Side-chain replacements in a nanobody designed against a bacterial PIN domain protein

Target, a bacterial PIN domain-containing protein: MTQTIIDTGPLVAFLNVRDSWHGWVLDQWQTVHPPLLTCEPVITEACFLLRNIYGGRNATMQLLARNILRLDFSLSLEYQAIQQLLERYESVPMSLADACLVRMAELYPNAQILTLDTDFHIYRKHQHQQIPLRIPDSLS

Starting nanobody (VHH): QLQLVESGGGLVQAGGSMRLSCAASGSFTDIYAGWHRQAPGKQRELVAAIIVTAIYYDDSVKGRFTISRDNTKNTVYLQMNSLKVEDTAVYYCARLFGSRRSYLYWGQGTQVTVSS

A model of the two together, with the target as the first chain:
């Protein structure tokens, strides 16, 4: 069973119906196996990006409360691996959220990352392996 | 598995009204409830949505269509007033619940035909 790790872009596109990727994200959500895994930095980014959308932050929290998303990452346990990823990809540059998502892909060997960010074509898990992505064909 | 039962479609004259219904078995509260439509030869487009408590309408239907939810019947409605020929399409509801029902579910579609 393939697990899906969700990035900030698709999460925001799901909750913001005016996002040009909203329809694409709905189609992906139809086929992925819930709950979708994510991390606190992604939630922080989503709440910031949705701050001017009525009810956007509350809706983000409801996705967690209703077990649509699951937080399944501990920065306190993983900070050394995260530091190494941030150093390796400093010139991209890699965000904290991106580093956490890459580390989650290392911890779940059958996972794919649902993203709208083409930087995930650059990142590698376990230093050398391509990360399975669910990303629009036009961004491949 | 949970299924969505769409009803209320059919033939109506331009200027008329129609209400679509999307019922689900059980007693679940939506995170997302949306109505989409697809006209022949066109891509499916969002018409209206409820996300938790926020309501969105596409500009082409704003002021004419109203999305609502009856939690006691676990049913989402689309009230369509002042219908135009260009509203002719197959209408699909999409609903996302939570907890044990965390998949996105789509209905089978219901035809709405607006005659001049």
């Amino acid at each position: 069973m393939t697990q899906t790790i969700i990035d900030t872009g698709p999460l925001v596109a799901f909750l913001n119906v005016r996002d040009s990727w909203h329809g694409w994200v709905l189609d992906q959500w139809q086929t992925v196996h819930p709950p979708l895994l994510t991390c606190e930095p992604v939630i922080t980014e989503a709440c910031f990006l949705l701050r001017n959308i009525y009810g956007g932050r509350n809706a983000t929290m409801q996705l967690l409360a209703r077990n649509i998303l699951r937080l399944d990452f501990s920065l306190s346990l993983e900070y050394q691996a995260i530091q190494q990823l941030l150093e390796r990809y400093e010139s991209v540059p890699m965000s904290l959220a991106d580093a956490c998502l890459v580390r989650m892909a290392e911890l779940y060997p059958n996972a794919q990352i649902l993203t709208l960010d083409t930087d995930f074509h650059i990142y590698r898990k376990h230093q050398h392996q391509q990360i399975p992505l669910r990303i629009p064909d036009s961004l491949s | 598995q949970l299924q969505l039962v769409e009803s209320g479609g059919g033939l109506v004259q331009a200027g008329g009204s129609m209400r679509l219904s999307c019922a689900a078995s059980g007693s679940f509260t939506d995170i997302y409830a949306g109505w989409h439509r697809q006209a022949p030869g066109k891509q499916r487009e969002l018409v209206a949505a409820i996300i938790v408590t926020a309501i969105y309408y596409d500009d082409s239907v704003k002021g004419r269509f109203t999305i609502s939810r009856d939690n006691t019947k676990n049913t989402v409605y689309l009230q369509m007033n002042s219908l135009k020929v260009e509203d002719t399409a197959v209408y699909y509801c999409a609903r996302l619940f939570g907890s044990r029902r965390s998949y996105l579910y789509w209905g089978q579609g219901t035809q709405v035909t607006v005659s001049s």

The site on the target includes the helical residues F14, L15, L26, W29, Q30, A59, Q62, L63 and R66, along with V17, R18, H33, P34 and I68 in loops. The nanobody meets it with all three complementarity-determining regions (CDRs) and part of the framework. Residues are numbered sequentially along each chain, not by an antibody convention.

All structures and binding changes described here are computational predictions, not experimental observations. Each mutant is made from and compared with the parent, meaning the best design up to that point.

(1) With R100G in place in CDR3, the target is predicted to be engaged better than by the parent. Neither arginine nor glycine holds a lasting contact here, but the pose shifts. Binder I31 leaves target Q62 and R66 for F14 and W29, while binder I51 gains target F14 and binder Y32 loses it. The benefit may be indirect, arising from this more hydrophobic packing. The mutant becomes the parent.

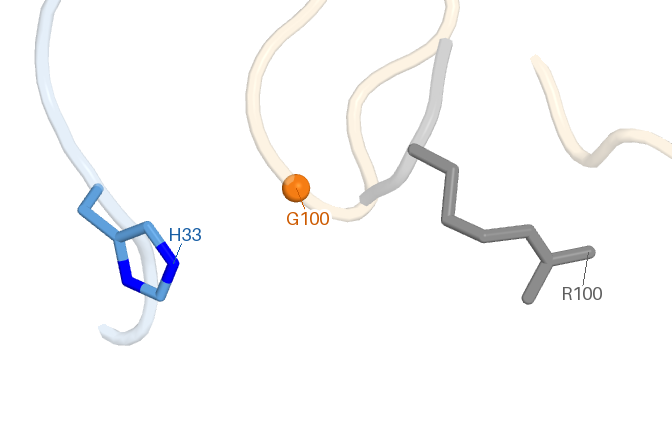
R100G near target H33, with the old binder laid onto the new pose, the old side chain in gray, the new residue in orange and the target in blue. The close-ups each come from a single predicted structure, whose polar contacts are dashed; a bond that most other predictions lack is treated as absent in the text.

(2) The Y56W variant, altered in CDR2, is no different from the parent in predicted binding. Tyrosine lies against target V17 and R18, whereas tryptophan retains only V17. The larger ring finds no additional partner, and Y56 is kept.

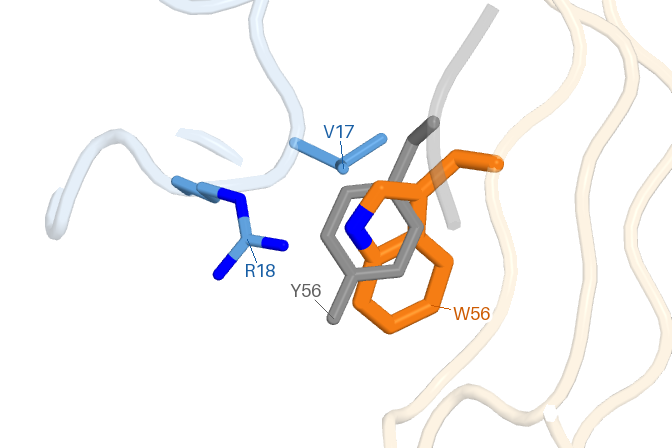
Y56W beside target V17 and R18.

(3) Here V52I and A54L, both in CDR2, together raise predicted binding. Isoleucine keeps the valine's contacts with target A59, Q62 and L63 and adds R66. Alanine at position 54 only grazes the surface, while leucine settles against target L15, G55 and A59. The larger aliphatic groups probably fill the space better, although their separate contributions are unresolved. Binder T53 loses a hydrogen bond to target N58, and binder R69 is no longer near the like charge of target R66. Both replacements are carried forward.

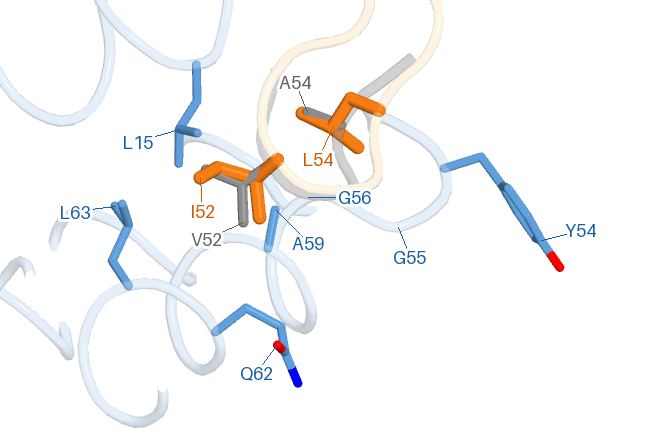
V52I and A54L with target L15, G55, A59, Q62 and L63.

(4) Modelled engagement of the target wanes with the CDR1 replacement Y32P. Proline keeps the tyrosine's contact with target L26 and adds F14, but the nanobody repositions. Although binder D30 gains a salt bridge to target R66, binder I31, L46 and I52 lose target I68, V17 and A59, respectively. Proline restricts the backbone, which may account for this rearrangement. The parent retains Y32.

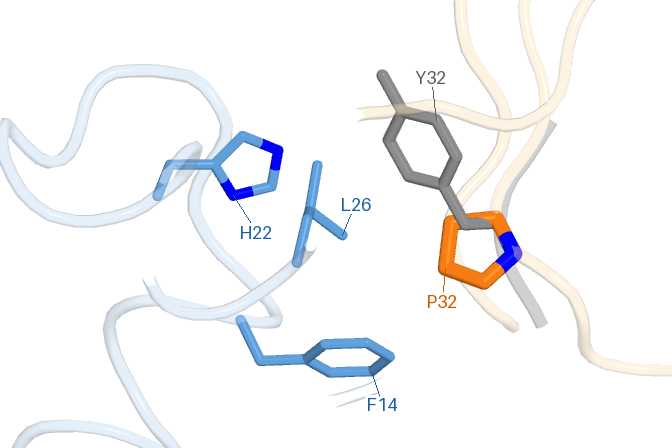
Y32P with target F14, H22 and L26.

(5) With G100P and S102N in CDR3, the target is predicted to be engaged about as well as by the parent. Position 100 still has no stable partner. Where serine at 102 only brushes the target, asparagine hydrogen-bonds to the backbone of target W29 and V32 and rests on P34. These bonds may do little more than repay the cost of displacing water, though the two replacements could also offset each other. Neither is kept.

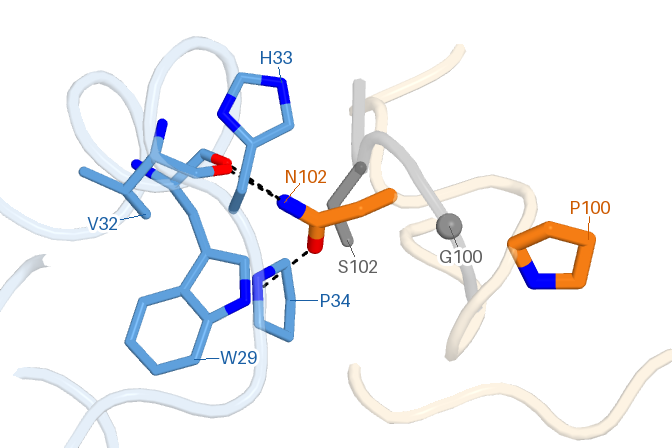
S102N and G100P with target W29, V32, H33 and P34.

(6) The variant carrying Y56R and Y57R in CDR2 is computed to be a far weaker binder than the parent. Position 56 still contacts target V17, position 57 loses a faint contact with target R18, and binder L54 gains target G56. These small changes hardly explain so large a drop. Repulsion from target R18 is plausible, as is a cost from removing two aromatic rings, but neither replacement can be singled out. Both tyrosines stay.

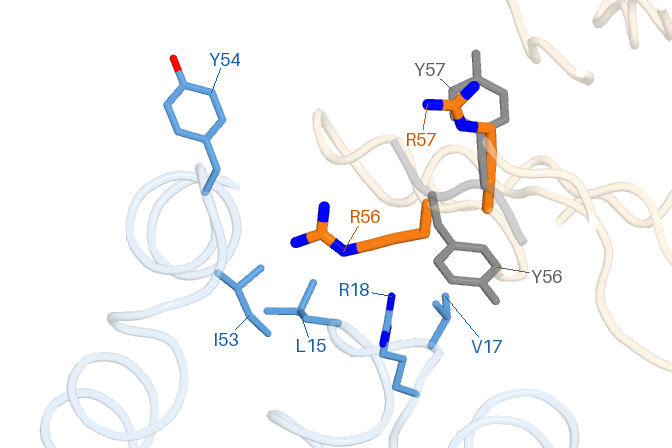
Y56R and Y57R with target L15, V17, R18, I53 and Y54.

(7) Here G100E keeps predicted binding steady. Glutamate, like glycine, forms no persistent contact with the target. This CDR3 position appears to accept quite different residues, with only the original arginine faring worse. G100 remains in the parent.

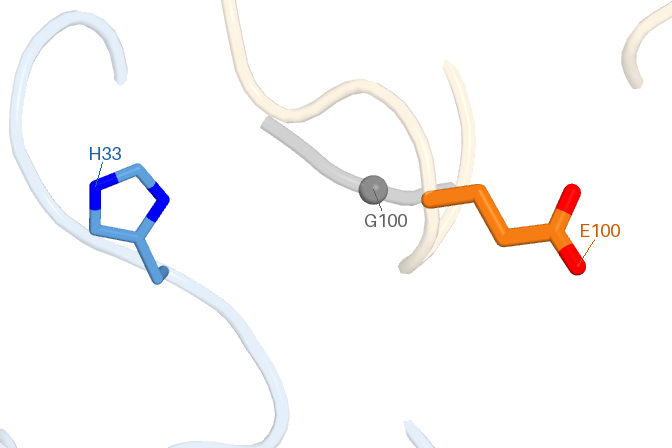
G100E near target H33.

(8) Predicted engagement of the target falls sharply in the L54D variant. The CDR2 leucine covers target L15, G55 and A59, whereas aspartate contacts target Y54 instead. Binder I52 also loses target L63, though framework W106 gains target Q30. A short, charged side chain is probably a poor match for this nonpolar patch, since a carboxylate is costly to remove from water. L54 is retained.

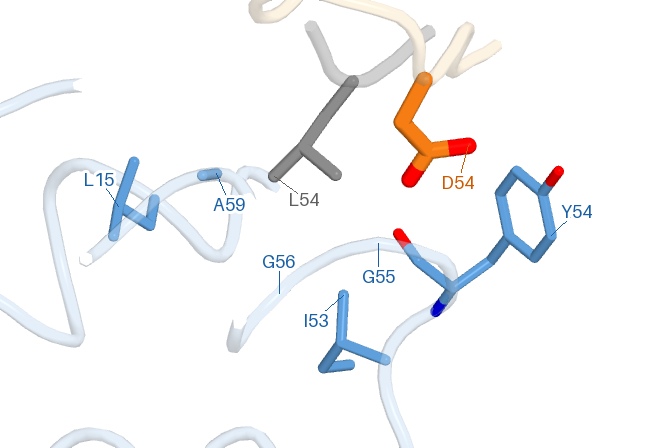
L54D among target L15, Y54, G55 and A59.

(9) With Y103N in CDR3, the target is expected to be engaged about as well as by the parent. Although Y103 contacts target H33 and P34 in the starting design, in the parent it only skims target Q30, as does asparagine. The ring therefore seems dispensable in this pose. Elsewhere, binder S102 gains a hydrogen bond to the backbone of target V32, and binder R69 approaches the like-charged target R66. The replacement is not adopted.

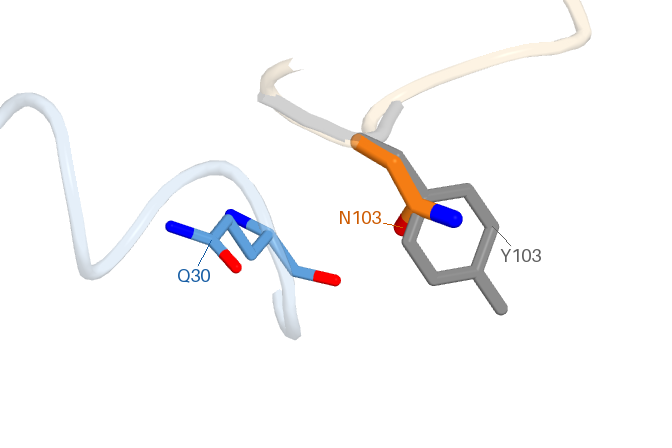
Y103N beside target Q30.

(10) The I51M variant is predicted to bind far more weakly than the parent. Both side chains at this CDR2 position lie against target F14 and L15. Binder Y32 loses target L26, while binder Y56 gains target N16 and the backbone of binder Y57 hydrogen-bonds to target R18. The contacts alone do not account for the size of the loss. Branched isoleucine may hold the local shape better than flexible methionine, and I51 is kept.

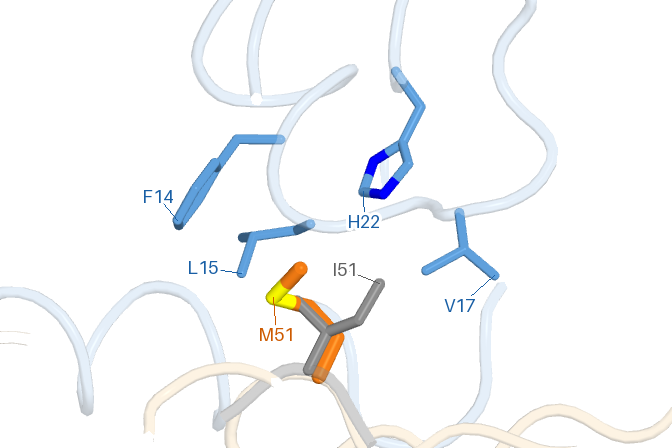
I51M with target F14, L15, V17 and H22.

(11) Here G98F in CDR3 raises predicted binding. Glycine scarcely reaches target I68, but phenylalanine fits against target W29, P34 and I68, a nonpolar cluster well suited to an aromatic ring. Binder S102 also gains packing against target W29 and hydrogen bonds to the backbone of target W29 and V32, while binder I51 loses target L15. The improvement probably reflects newly buried surface and a better seated loop. This mutant becomes the parent.

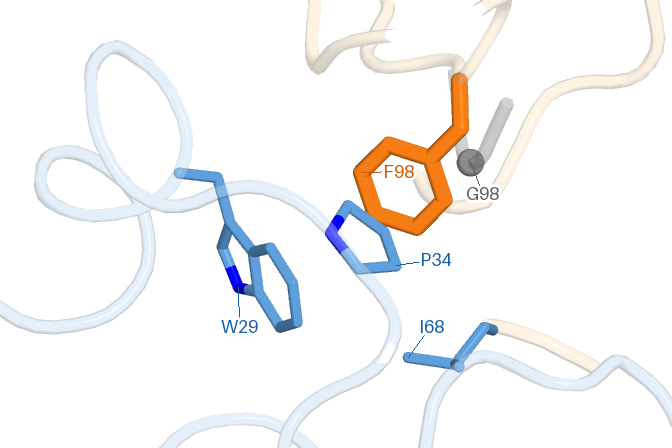
G98F with target W29, P34 and I68.

(12) Computed engagement of the target persists essentially unchanged in the T53Y variant. The CDR2 threonine makes only marginal contact. Tyrosine lies against target N58 and A59 and hydrogen-bonds to N58 and the backbone of G55 and A59. Binder Y56 meanwhile loses its packing against target L15, which, along with the cost of dehydrating polar groups, may cancel the gain. T53 stays.

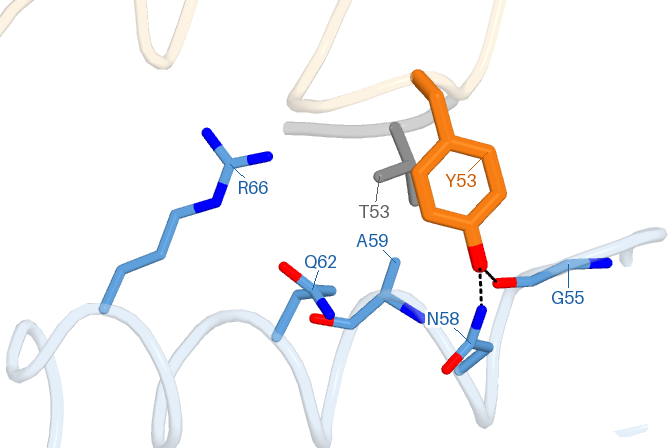
T53Y with target G55, N58, A59, Q62 and R66.

(13) With R101T in CDR3, the target is predicted to be engaged less well than by the parent. Arginine both rests against target H33 and hydrogen-bonds to it, whereas the shorter threonine keeps only the packing. Neighbouring binder S102 also loses its hydrogen bonds to H33. Disruption of this polar network apparently outweighs new contacts from binder I51 to target L15 and V17. R101 is retained.

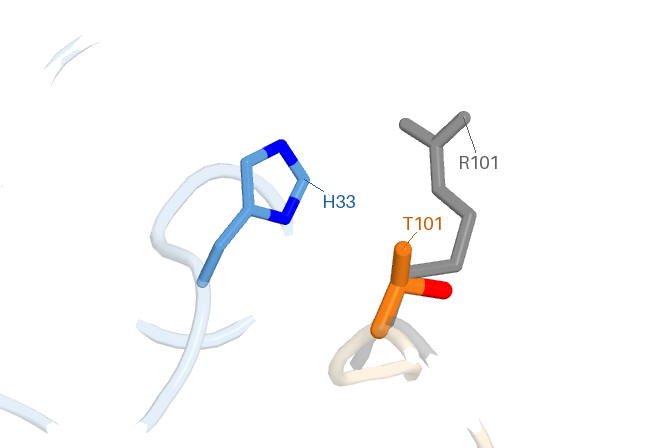
R101T beside target H33.

(14) The L104H variant is a weaker binder than the parent in the prediction. The CDR3 leucine contacts target Q30, and histidine adds a hydrogen bond to it and reaches target L26. Binder I51 gains target L15 and V17, but binder Y56 loses its hold on target L15 and binder F98 loses target W29. The polar ring may gain local contacts at the expense of more useful ones elsewhere. L104 stays.

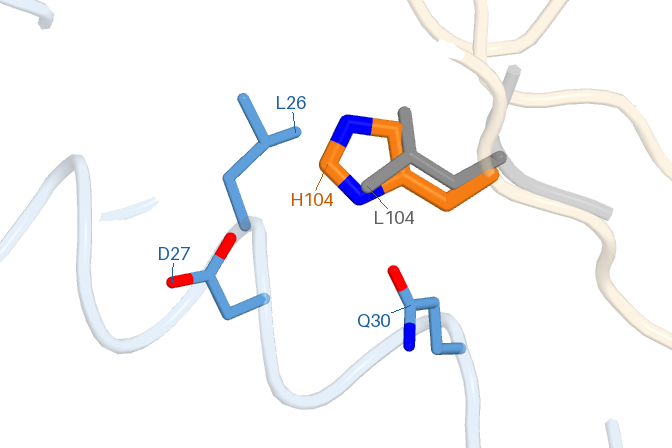
L104H with target L26, D27 and Q30.

(15) Here L96W in CDR3 greatly lowers predicted binding. Leucine sits against target F14 and W29, while tryptophan meets L26 instead. Binder F98 loses target W29 and I68, and binder S102 loses its bond to the backbone of target V32, although binder I51 gains target L15 and V17. The indole is probably too bulky for the leucine's space and unsettles the loop. L96 is kept.

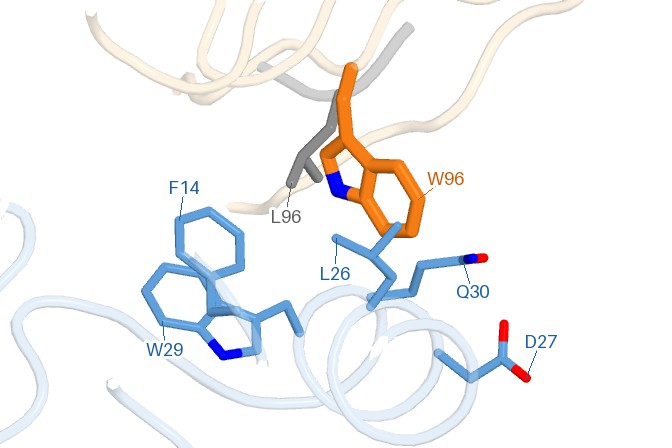
L96W with target F14, L26, W29 and Q30.

The best design overall carries R100G, V52I, A54L and G98F. It is predicted to bind far better than the starting nanobody, and its interface is modelled with confidence.

Final nanobody: QLQLVESGGGLVQAGGSMRLSCAASGSFTDIYAGWHRQAPGKQRELVAAIIITLIYYDDSVKGRFTISRDNTKNTVYLQMNSLKVEDTAVYYCARLFFSGRSYLYWGQGTQVTVSS

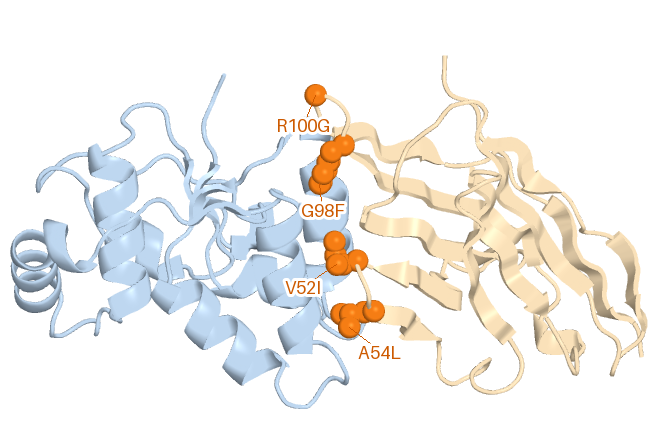
The whole final complex, with the target in pale blue, the binder in pale orange and the side chains that differ from the start as orange spheres.

Against this target, the predictions favor closely fitted hydrophobic side chains. Binder I31, I51 and L96 gather around target F14, and an aromatic ring at binder position 98 covers target W29, P34 and I68. In CDR2, aliphatic I52 and L54 span the patch around target L15, A59 and L63. Binder Y32, Y56 and L104 support these contacts at target L26, V17 and Q30, respectively. The favored polar feature is the hydrogen-bond network from binder R101 and S102 to target H33 and the nearby backbone. Binder positions 53 and 103 tolerate the changes tried, 56 accepts another aromatic ring, and 100 does better without arginine.

The predictions disfavor a carboxylate at binder position 54, paired arginines at 56 and 57, methionine at 51 and tryptophan at 96, and less strongly proline at 32, threonine at 101 and histidine at 104. They give little reward for extra hydrogen bonds alone, and favor covering the target's nonpolar patches with side chains that leave the neighbouring contacts largely in place.